Substitutions in a helical minibinder against a ferric-uptake regulator

A histidine sits in a loop just past a helix of the target, a probable ferric-uptake regulator from Acholeplasmataceae. From this residue the site stretches across hydrophobic side chains on the helix and neighbouring strands to a loop rich in charged residues. The binder is a 70-residue miniprotein that meets this surface with two helices. All structures and binding outcomes here are computed predictions, with no affinity measurements behind them.

Target sequence: MKTDKFIKDNNRFTKARKALLEVLKNRHLTFKELHQELSKKGFTNISTLYNNLDFFLKNNLIIEINLDGIKYYDLGKDNPYHDHDSHLHMAIKDPESGETIIKEIDYPEIYDAIKSHPVFKHYHIDYIRILVSAVKDKKNP

Starting binder sequence: SEQKRKQLQSAMDQLAAVSNKIAKDVIRQDELPPSDTKGKAANEADIRALIKEYIRLIERILDLLMEMNQ

A model of the two together, with the target as the first chain:
């Protein structure tokens, strides 16, 4: 709903703002990666990127995901620019390699249960983010 | 109340434990051979059961928070 209205008001968006949404389609990017992708499209100004991210974060068209101390930006796969995220984000550390892998699993019933709970009956939930931090067990074959 | 606070902490601890089990099963699903269709189906059924428990714990936590705010 908010996303559809914002798209209809699209003539207010600069080319830089439209490009920002396009590079985030179906992926998670850090600020540095965003700047790299936008630079390929001719949008090199870091201050403009920062201001456009702030604008979109305030309007819930981009979400910020903090995974293991690193900030990623995302539109969401199923309903970009909507007020919820249906993916469970898992940051799983492999103690053998020292690497952290990010897994997303699609169980929207979790978010439906939260959004329908009576504690929120007088509120509109803009978004829900769930991060699971876990360590891979060396004993599992 | 003190009893409600302890119940909330217990539910949150259980949620963390279920979350870890889900993570392990998600990794196991990737590690199972594609030809092991019975193993993948059993593991997916286990994940679905853990998701139901995860939802139950979230609902209990929200119930407790609502009661404590009364």
């Amino acid at each position: 709903m908010k996303t559809d209205k914002f798209i209809k008001d699209n003539n207010r968006f600069t080319k830089a703002r439209k490009a920002l949404l396009e590079v985030l389609k179906n992926r998670h990017l850090t600020f540095k990666e965003l700047h790299q992708e936008l630079s390929k499209k001719g949008f090199t100004n870091i201050s403009t990127l920062y201001n456009n991210l702030d604008f979109f974060l305030k309007n819930n068209l981009i979400i910020e995901i903090n995974l293991d101390g690193i900030k990623y930006y995302d539109l969401g796969k199923d309903n970009p620019y909507h007020d919820h995220d249906s993916h469970l984000h898992m940051a799983i550390k492999d103690p053998e390699s020292g690497e952290t892998i990010i897994k997303e699993i699609d169980y929207p019933e979790i978010y439906d249960a939260i959004k329908s709970h009576p504690v929120f009956k007088h509120y509109h939930i803009d978004y829900i983010r769930i991060l699971v931090s876990a360590v891979k067990d060396k004993k599992n074959p | 109340s003190e009893q409600k606070r302890k119940q909330l902490q217990s539910a949150m601890d259980q949620l963390a434990a279920v979350s870890n089990k889900i993570a392990k099963d998600v990794i196991r699903q990737d590690e199972l051979p594609p030809s092991d269709t019975k193993g993948k189906a059993a593991n997916e059924a286990d994940i679905r059961a853990l998701i139901k428990e995860y939802i139950r714990l979230i609902e209990r936590i929200l119930d407790l928070l609502m009661e404590m705010n009364q």

In the starting model, binder helix 1 lies against the target's strands and charged loop, while helix 2 runs from target Tyr107 along the target helix to His117. Each mutant is made from the baseline, the best design up to that point, and is compared with it.

What happens when K24R puts arginine in place of a lysine on helix 1? The substitution is expected to enhance affinity. Binder Lys24 forms a salt bridge with target Asp137 in the charged loop, and Arg24 keeps that bridge while also resting against the aspartate. The broad guanidinium group probably fits this loop more closely than lysine's amine does. K24R enters the baseline.

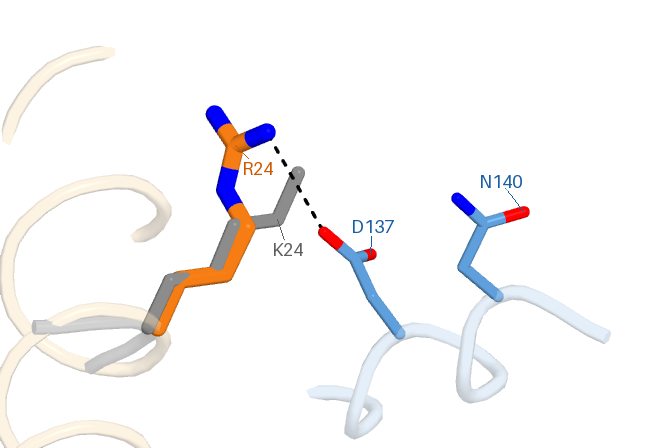
K24R beside target Asp137 and Asn140, with the old side chain in gray, the new one in orange and target residues in blue. Here and below, any dashes link polar atoms that lie close in one sampled model; the discussion ignores those that don't recur across predictions.

How does I51M, on helix 2, fare? This mutant is a poorer predicted binder. Binder Ile51 sits against target Tyr107 and Ile110, whereas methionine keeps Tyr107 but trades Ile110 for Leu88. Target Tyr107 also gains binder Ile55 and loses binder Ile47, and binder Ser19 comes away from target Val132. The compact, branched isoleucine may seat the helix better than a flexible methionine, and Ile51 stays.

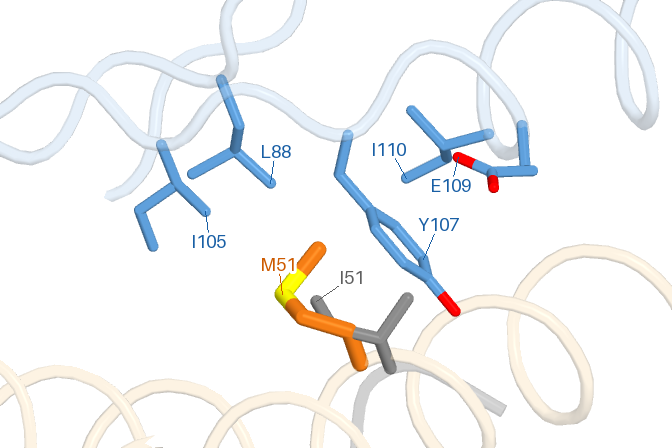
I51M with target Leu88, Ile105, Tyr107, Glu109 and Ile110.

What does I22W do on helix 1? The modelled interface improves. Binder Ile22 touches target Met90, while Trp22 spreads over Leu88, Met90 and Ile105 on the strands and Ile110 on the helix. Binder Ser19 loses its contact with target Val132, but covering this hydrophobic patch with a large indole ring appears to outweigh that loss. I22W is carried forward alongside K24R.

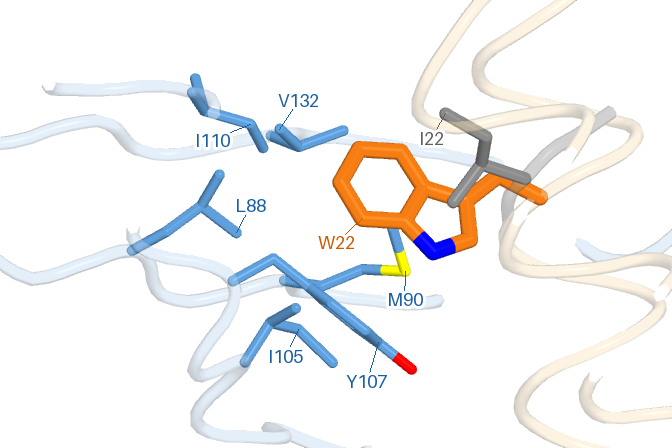
I22W among target Leu88, Met90, Ile105, Tyr107, Ile110 and Val132.

What follows from reversing a charge on helix 2 with E59K? Predicted affinity is essentially unchanged. Binder Glu59 only grazes target Ala113 and His117, and Lys59 settles against Ala113. Neither forms a salt bridge with the target, which may be why the sign of the charge matters little. The baseline keeps Glu59.

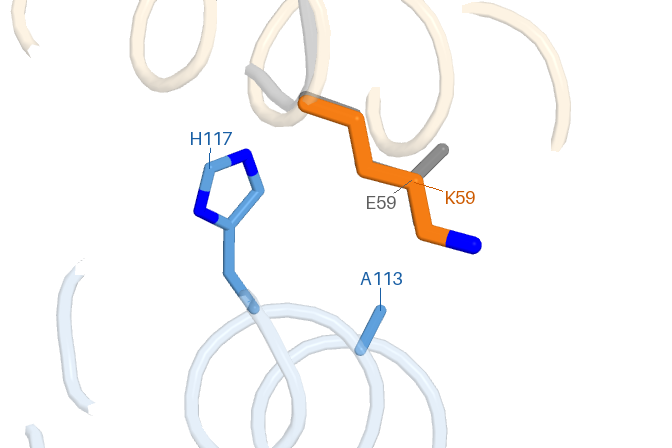
E59K near target Ala113 and His117.

How does the design respond to M66V, near the end of helix 2? The substitution is expected to reduce affinity. Binder Met66 lies along target His117, Pro118 and Val119, but valine reaches only Val119. Methionine's long, flexible chain seems to follow this loop in a way that the short, branched valine cannot. Met66 is retained.

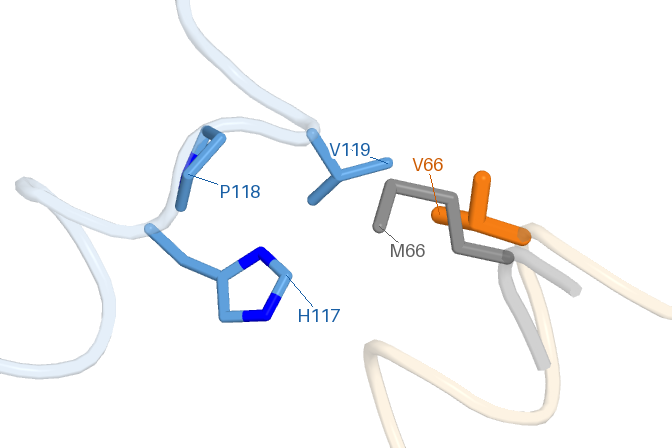
M66V at the target loop containing His117, Pro118 and Val119.

What is the effect of N20L on helix 1? The mutant is a far poorer predicted binder. Binder Asn20 makes only light contact with target Ala134 and Val135, yet with leucine the binder cannot be placed reliably on the target, so there are no new contacts to interpret. One possibility is that the backbone of this strand needs a polar neighbour, able to make hydrogen bonds that leucine cannot. Asn20 stays.

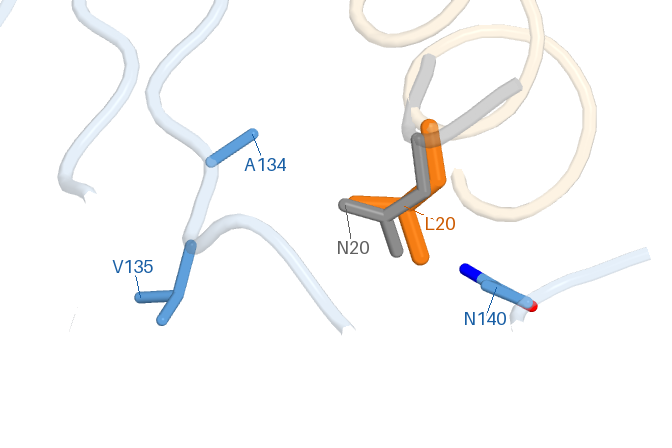
N20L beside target Ala134, Val135 and Asn140.

Where does I55L, an exchange of isomers on helix 2, leave the design? The modelled interface is about as good as before. Binder Ile55 contacts target Glu109 and Ile110, while Leu55 shifts to Ala113. Binder Trp22 and Tyr54 both pick up target Val132. In return, binder Glu31 loses its salt bridge to target Lys136, and binder Ile47 and Ile51 part from target Tyr107 and Ile110, respectively. The gains and losses plausibly cancel, and the baseline keeps Ile55.

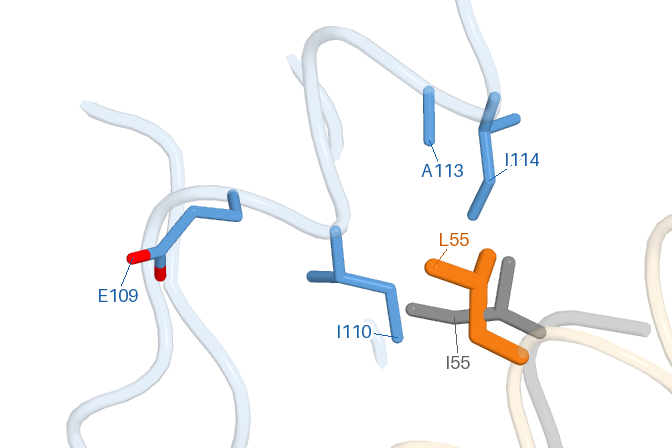
I55L along target Glu109, Ile110, Ala113 and Ile114.

What comes of placing an aromatic ring on helix 1 with I27Y? The modelled interface deteriorates. Binder Ile27 fits against target Ile92 and Lys136. Tyrosine stays against Lys136 and adds a hydrogen bond to it, but gives up Ile92, while binder Trp22 gains target Tyr107. The hydrophobic contact with the strand is apparently worth more than these additions, and Ile27 remains.

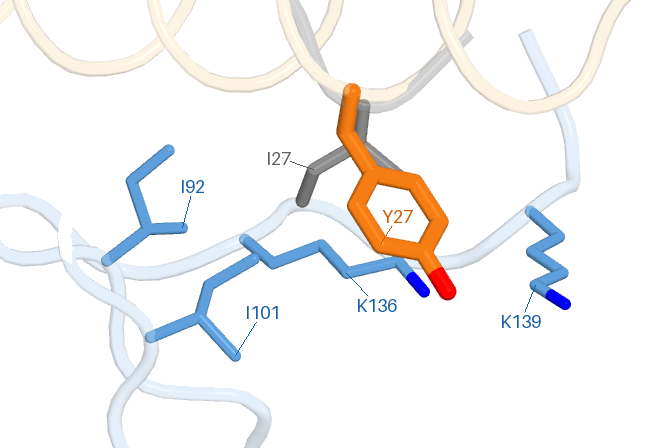
I27Y with target Ile92, Ile101, Lys136 and Lys139.

How does D63A, on helix 2, compare with the baseline? It is expected to reduce affinity sharply. Binder Asp63 makes a hydrogen bond with target His117, and the alanine mutant has no dependable modelled position on the target. A methyl side chain cannot form that bond, which suggests that the histidine needs a polar partner here. The substitution is not kept.

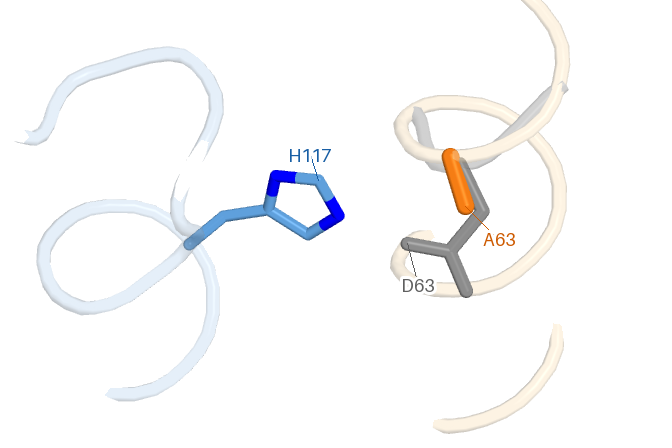
D63A laid onto the earlier design's pose, next to target His117.

What does E44I, also on helix 2, bring? Predicted binding stays about level. Neither glutamate nor isolutine at binder position 44 keeps up any contact with the target, so the switch from charged to hydrophobic probably falls outside the interface. Glu44 stays in the baseline.

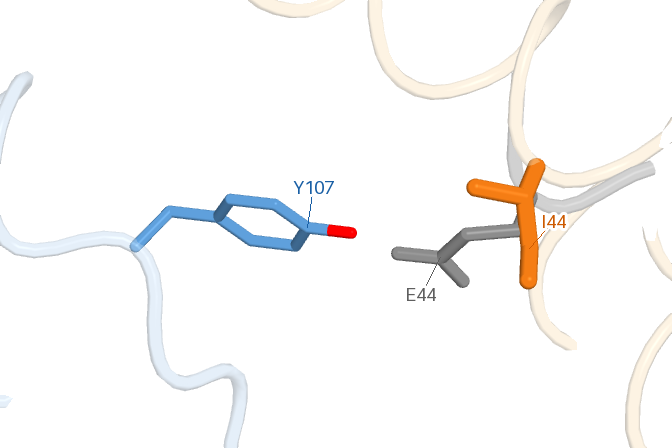
E44I shown with target Tyr107.

What happens with M66Y? This mutant is a poorer predicted binder. Like valine, binder Tyr66 touches target Val119 but loses the contacts that methionine makes with His117 and Pro118. Since both a smaller and a larger side chain fall short, shape and flexibility probably matter more here than bulk. Met66 is again retained.

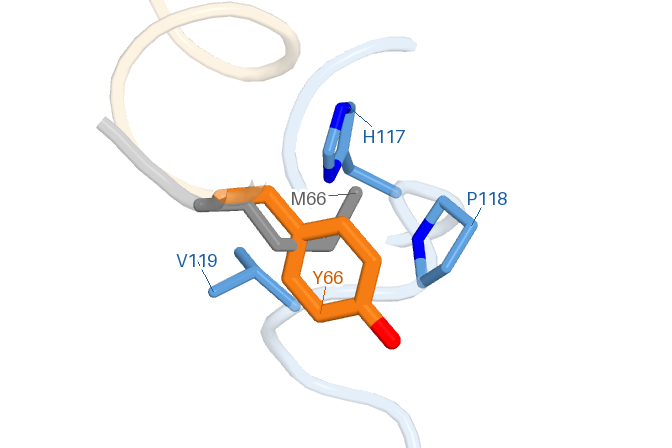
M66Y beside target His117, Pro118 and Val119.

How does lengthening an acidic side chain on helix 1 with D30E turn out? Expected affinity hardly moves. Binder Asp30 forms a salt bridge with target Lys103, and Glu30 preserves it while also lying against the lysine. The charge pair seems to be served by either length, and the baseline keeps Asp30.

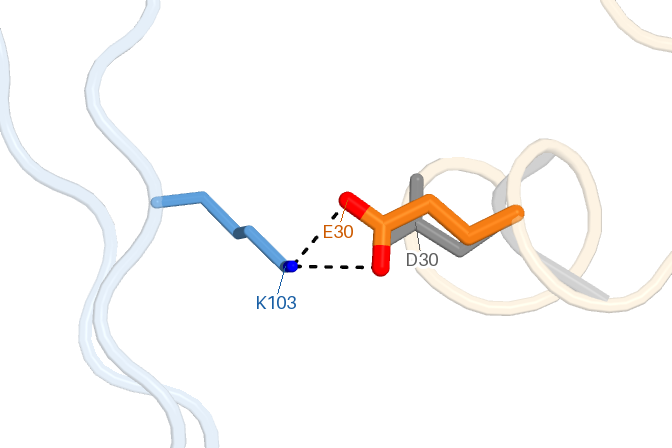
D30E with target Lys103.

What is the result of D63S? The mutant is predicted to bind about as well as the baseline. Binder Ser63 keeps a hydrogen bond to target His117 and adds one involving the backbone, and binder Glu59 also gains a backbone hydrogen bond with that histidine. Set beside the alanine mutant, this suggests that position 63 needs hydrogen bonding more than negative charge. With no clear gain, Asp63 stays.

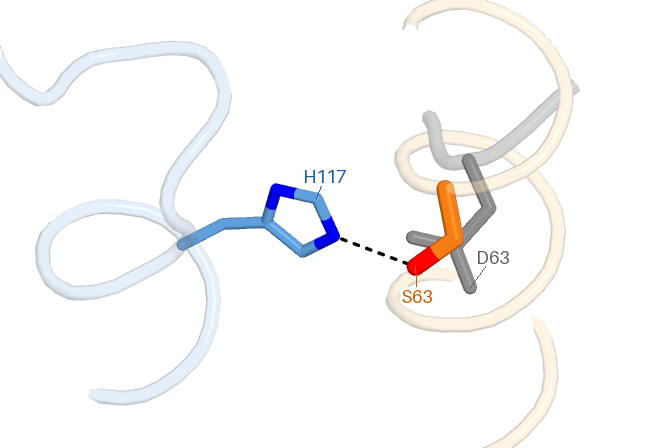
D63S next to target His117.

How does R48V, on helix 2, affect the design? The modelled interface is neither better nor worse to any clear degree. Binder Arg48 and Val48 each just brush target Tyr107, and the mutant loses the contact between binder Ile47 and that tyrosine at little apparent cost. This edge of the interface seems tolerant. The baseline keeps Arg48.

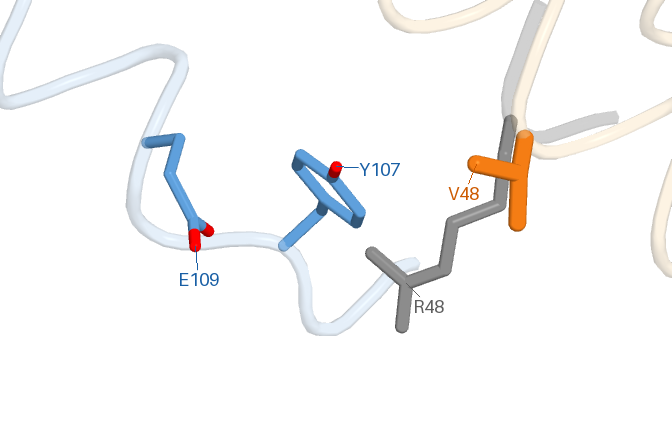
R48V near target Tyr107 and Glu109.

What happens when R24N puts a short, neutral side chain on helix 1? The substitution is expected to enhance affinity greatly. Although binder Arg24 pairs with target Asp137 when first introduced, it has no stable target contact in the baseline that includes Trp22. Asn24 makes hydrogen bonds to the backbone of target Val135 and Asp137 and nestles against Lys136 and Asp137, while binder Asn20 settles onto target Ala134. A short amide that engages the main chain probably holds this loop more precisely than a long, mobile, charged side chain. Asn24 replaces arginine in the baseline.

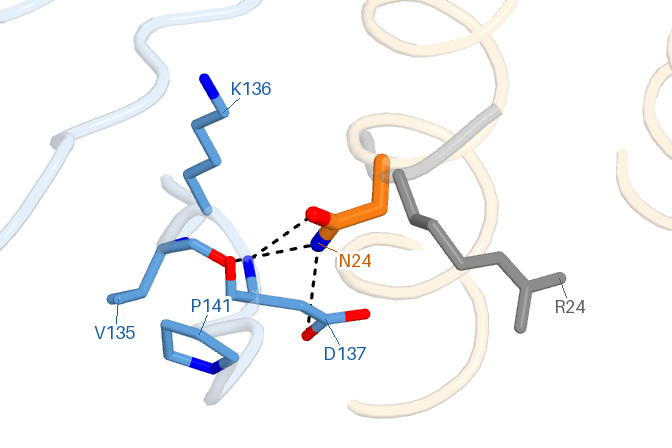
R24N with target Val135, Lys136, Asp137 and Pro141.

How does S19Y, on helix 1, fare? The modelled interface deteriorates markedly. Binder Ser19 only skims target Val132, whereas Tyr19 presses against it. Target Glu109 also gains a salt bridge with binder Arg48 and a contact with binder Ile51. These added contacts do not explain the outcome, though the ring may be too bulky for the space. Ser19 stays.

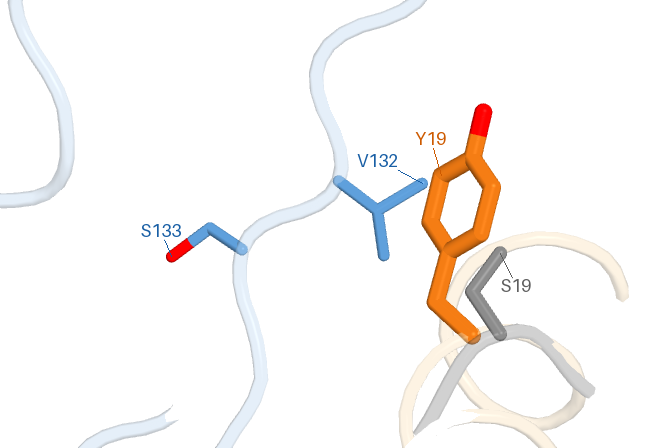
S19Y beside target Val132 and Ser133.

What does A23L do, one turn along the same helix? It gives a much poorer predicted binder. Binder Ala23 rests on target Ile92, and with leucine no trustworthy arrangement of the complex emerges. The helix likely comes so close to the strand here that a methyl group fits and leucine pushes the partners apart. Ala23 is retained.

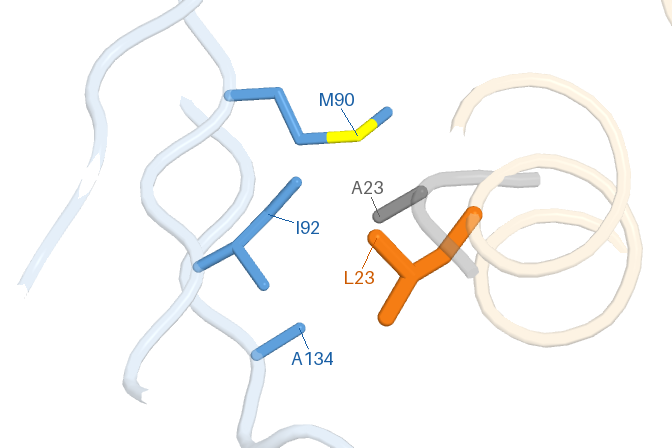
A23L among target Met90, Ile92 and Ala134.

What follows from removing a side chain with S19G? Predicted affinity is much the same. Binder Gly19, like serine, makes only glancing contact with target Val132, and binder Tyr54 loses its contact with target Ile110. Together with the tyrosine mutant, this suggests that small size matters at position 19 and the hydroxyl is dispensable. The baseline keeps Ser19.

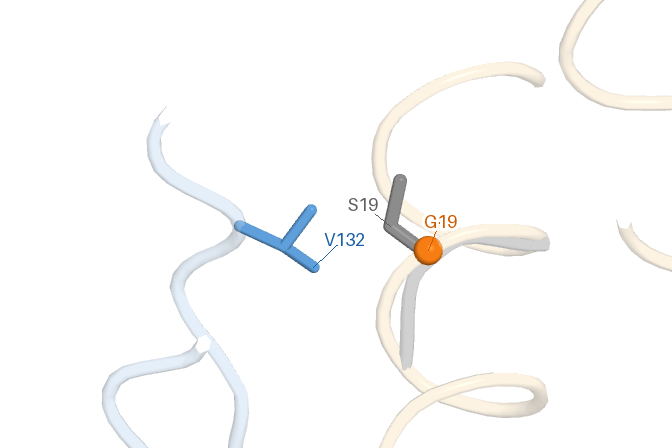
S19G next to target Val132.

The best design of the series carries I22W/K24N relative to the starting sequence. It is a far better predicted binder than the start, and its interface is modelled with confidence.

Final binder sequence: SEQKRKQLQSAMDQLAAVSNKWANDVIRQDELPPSDTKGKAANEADIRALIKEYIRLIERILDLLMEMNQ

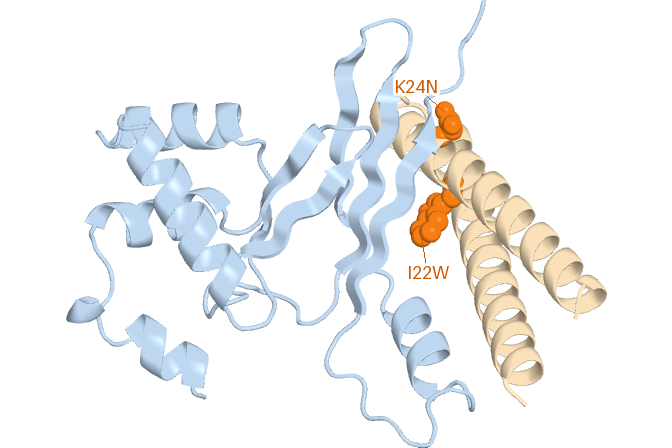
The whole final complex, with the target in pale blue, the binder in pale orange and the I22W/K24N side chains as orange spheres.

On helix 1, the predictions favor a large aromatic side chain at binder position 22, where tryptophan covers target Leu88, Met90, Tyr107 and Ile110 in the final model. Binder Ala23, Val26 and Ile27 extend the hydrophobic contact across the strands. Asparagines at binder positions 20 and 24 suit the target backbone, both bonding to Val135 and the latter also to Asp137. Acidic side chains at binder positions 30 and 31 pair with target Lys103 and Lys136, and either aspartate or glutamate serves at 30.

On helix 2, the favored design lays Ile51, Tyr54, Ile55 and Ile58 along the target helix, with Leu62 and a flexible Met66 against the loop beyond it. Binder position 63 is best given a hydrogen-bonding partner for target His117, such as aspartate or serine. Positions 44, 48, 55 and 59 tolerate the substitutions tried.

The predictions weigh most heavily against bulky side chains at binder positions 19 and 23 and nonpolar replacements at 20 and 63. They also disfavor tyrosine at 27, methionine at 51, and valine or tyrosine at 66, each of which gives up a contact that the original side chain makes with the target.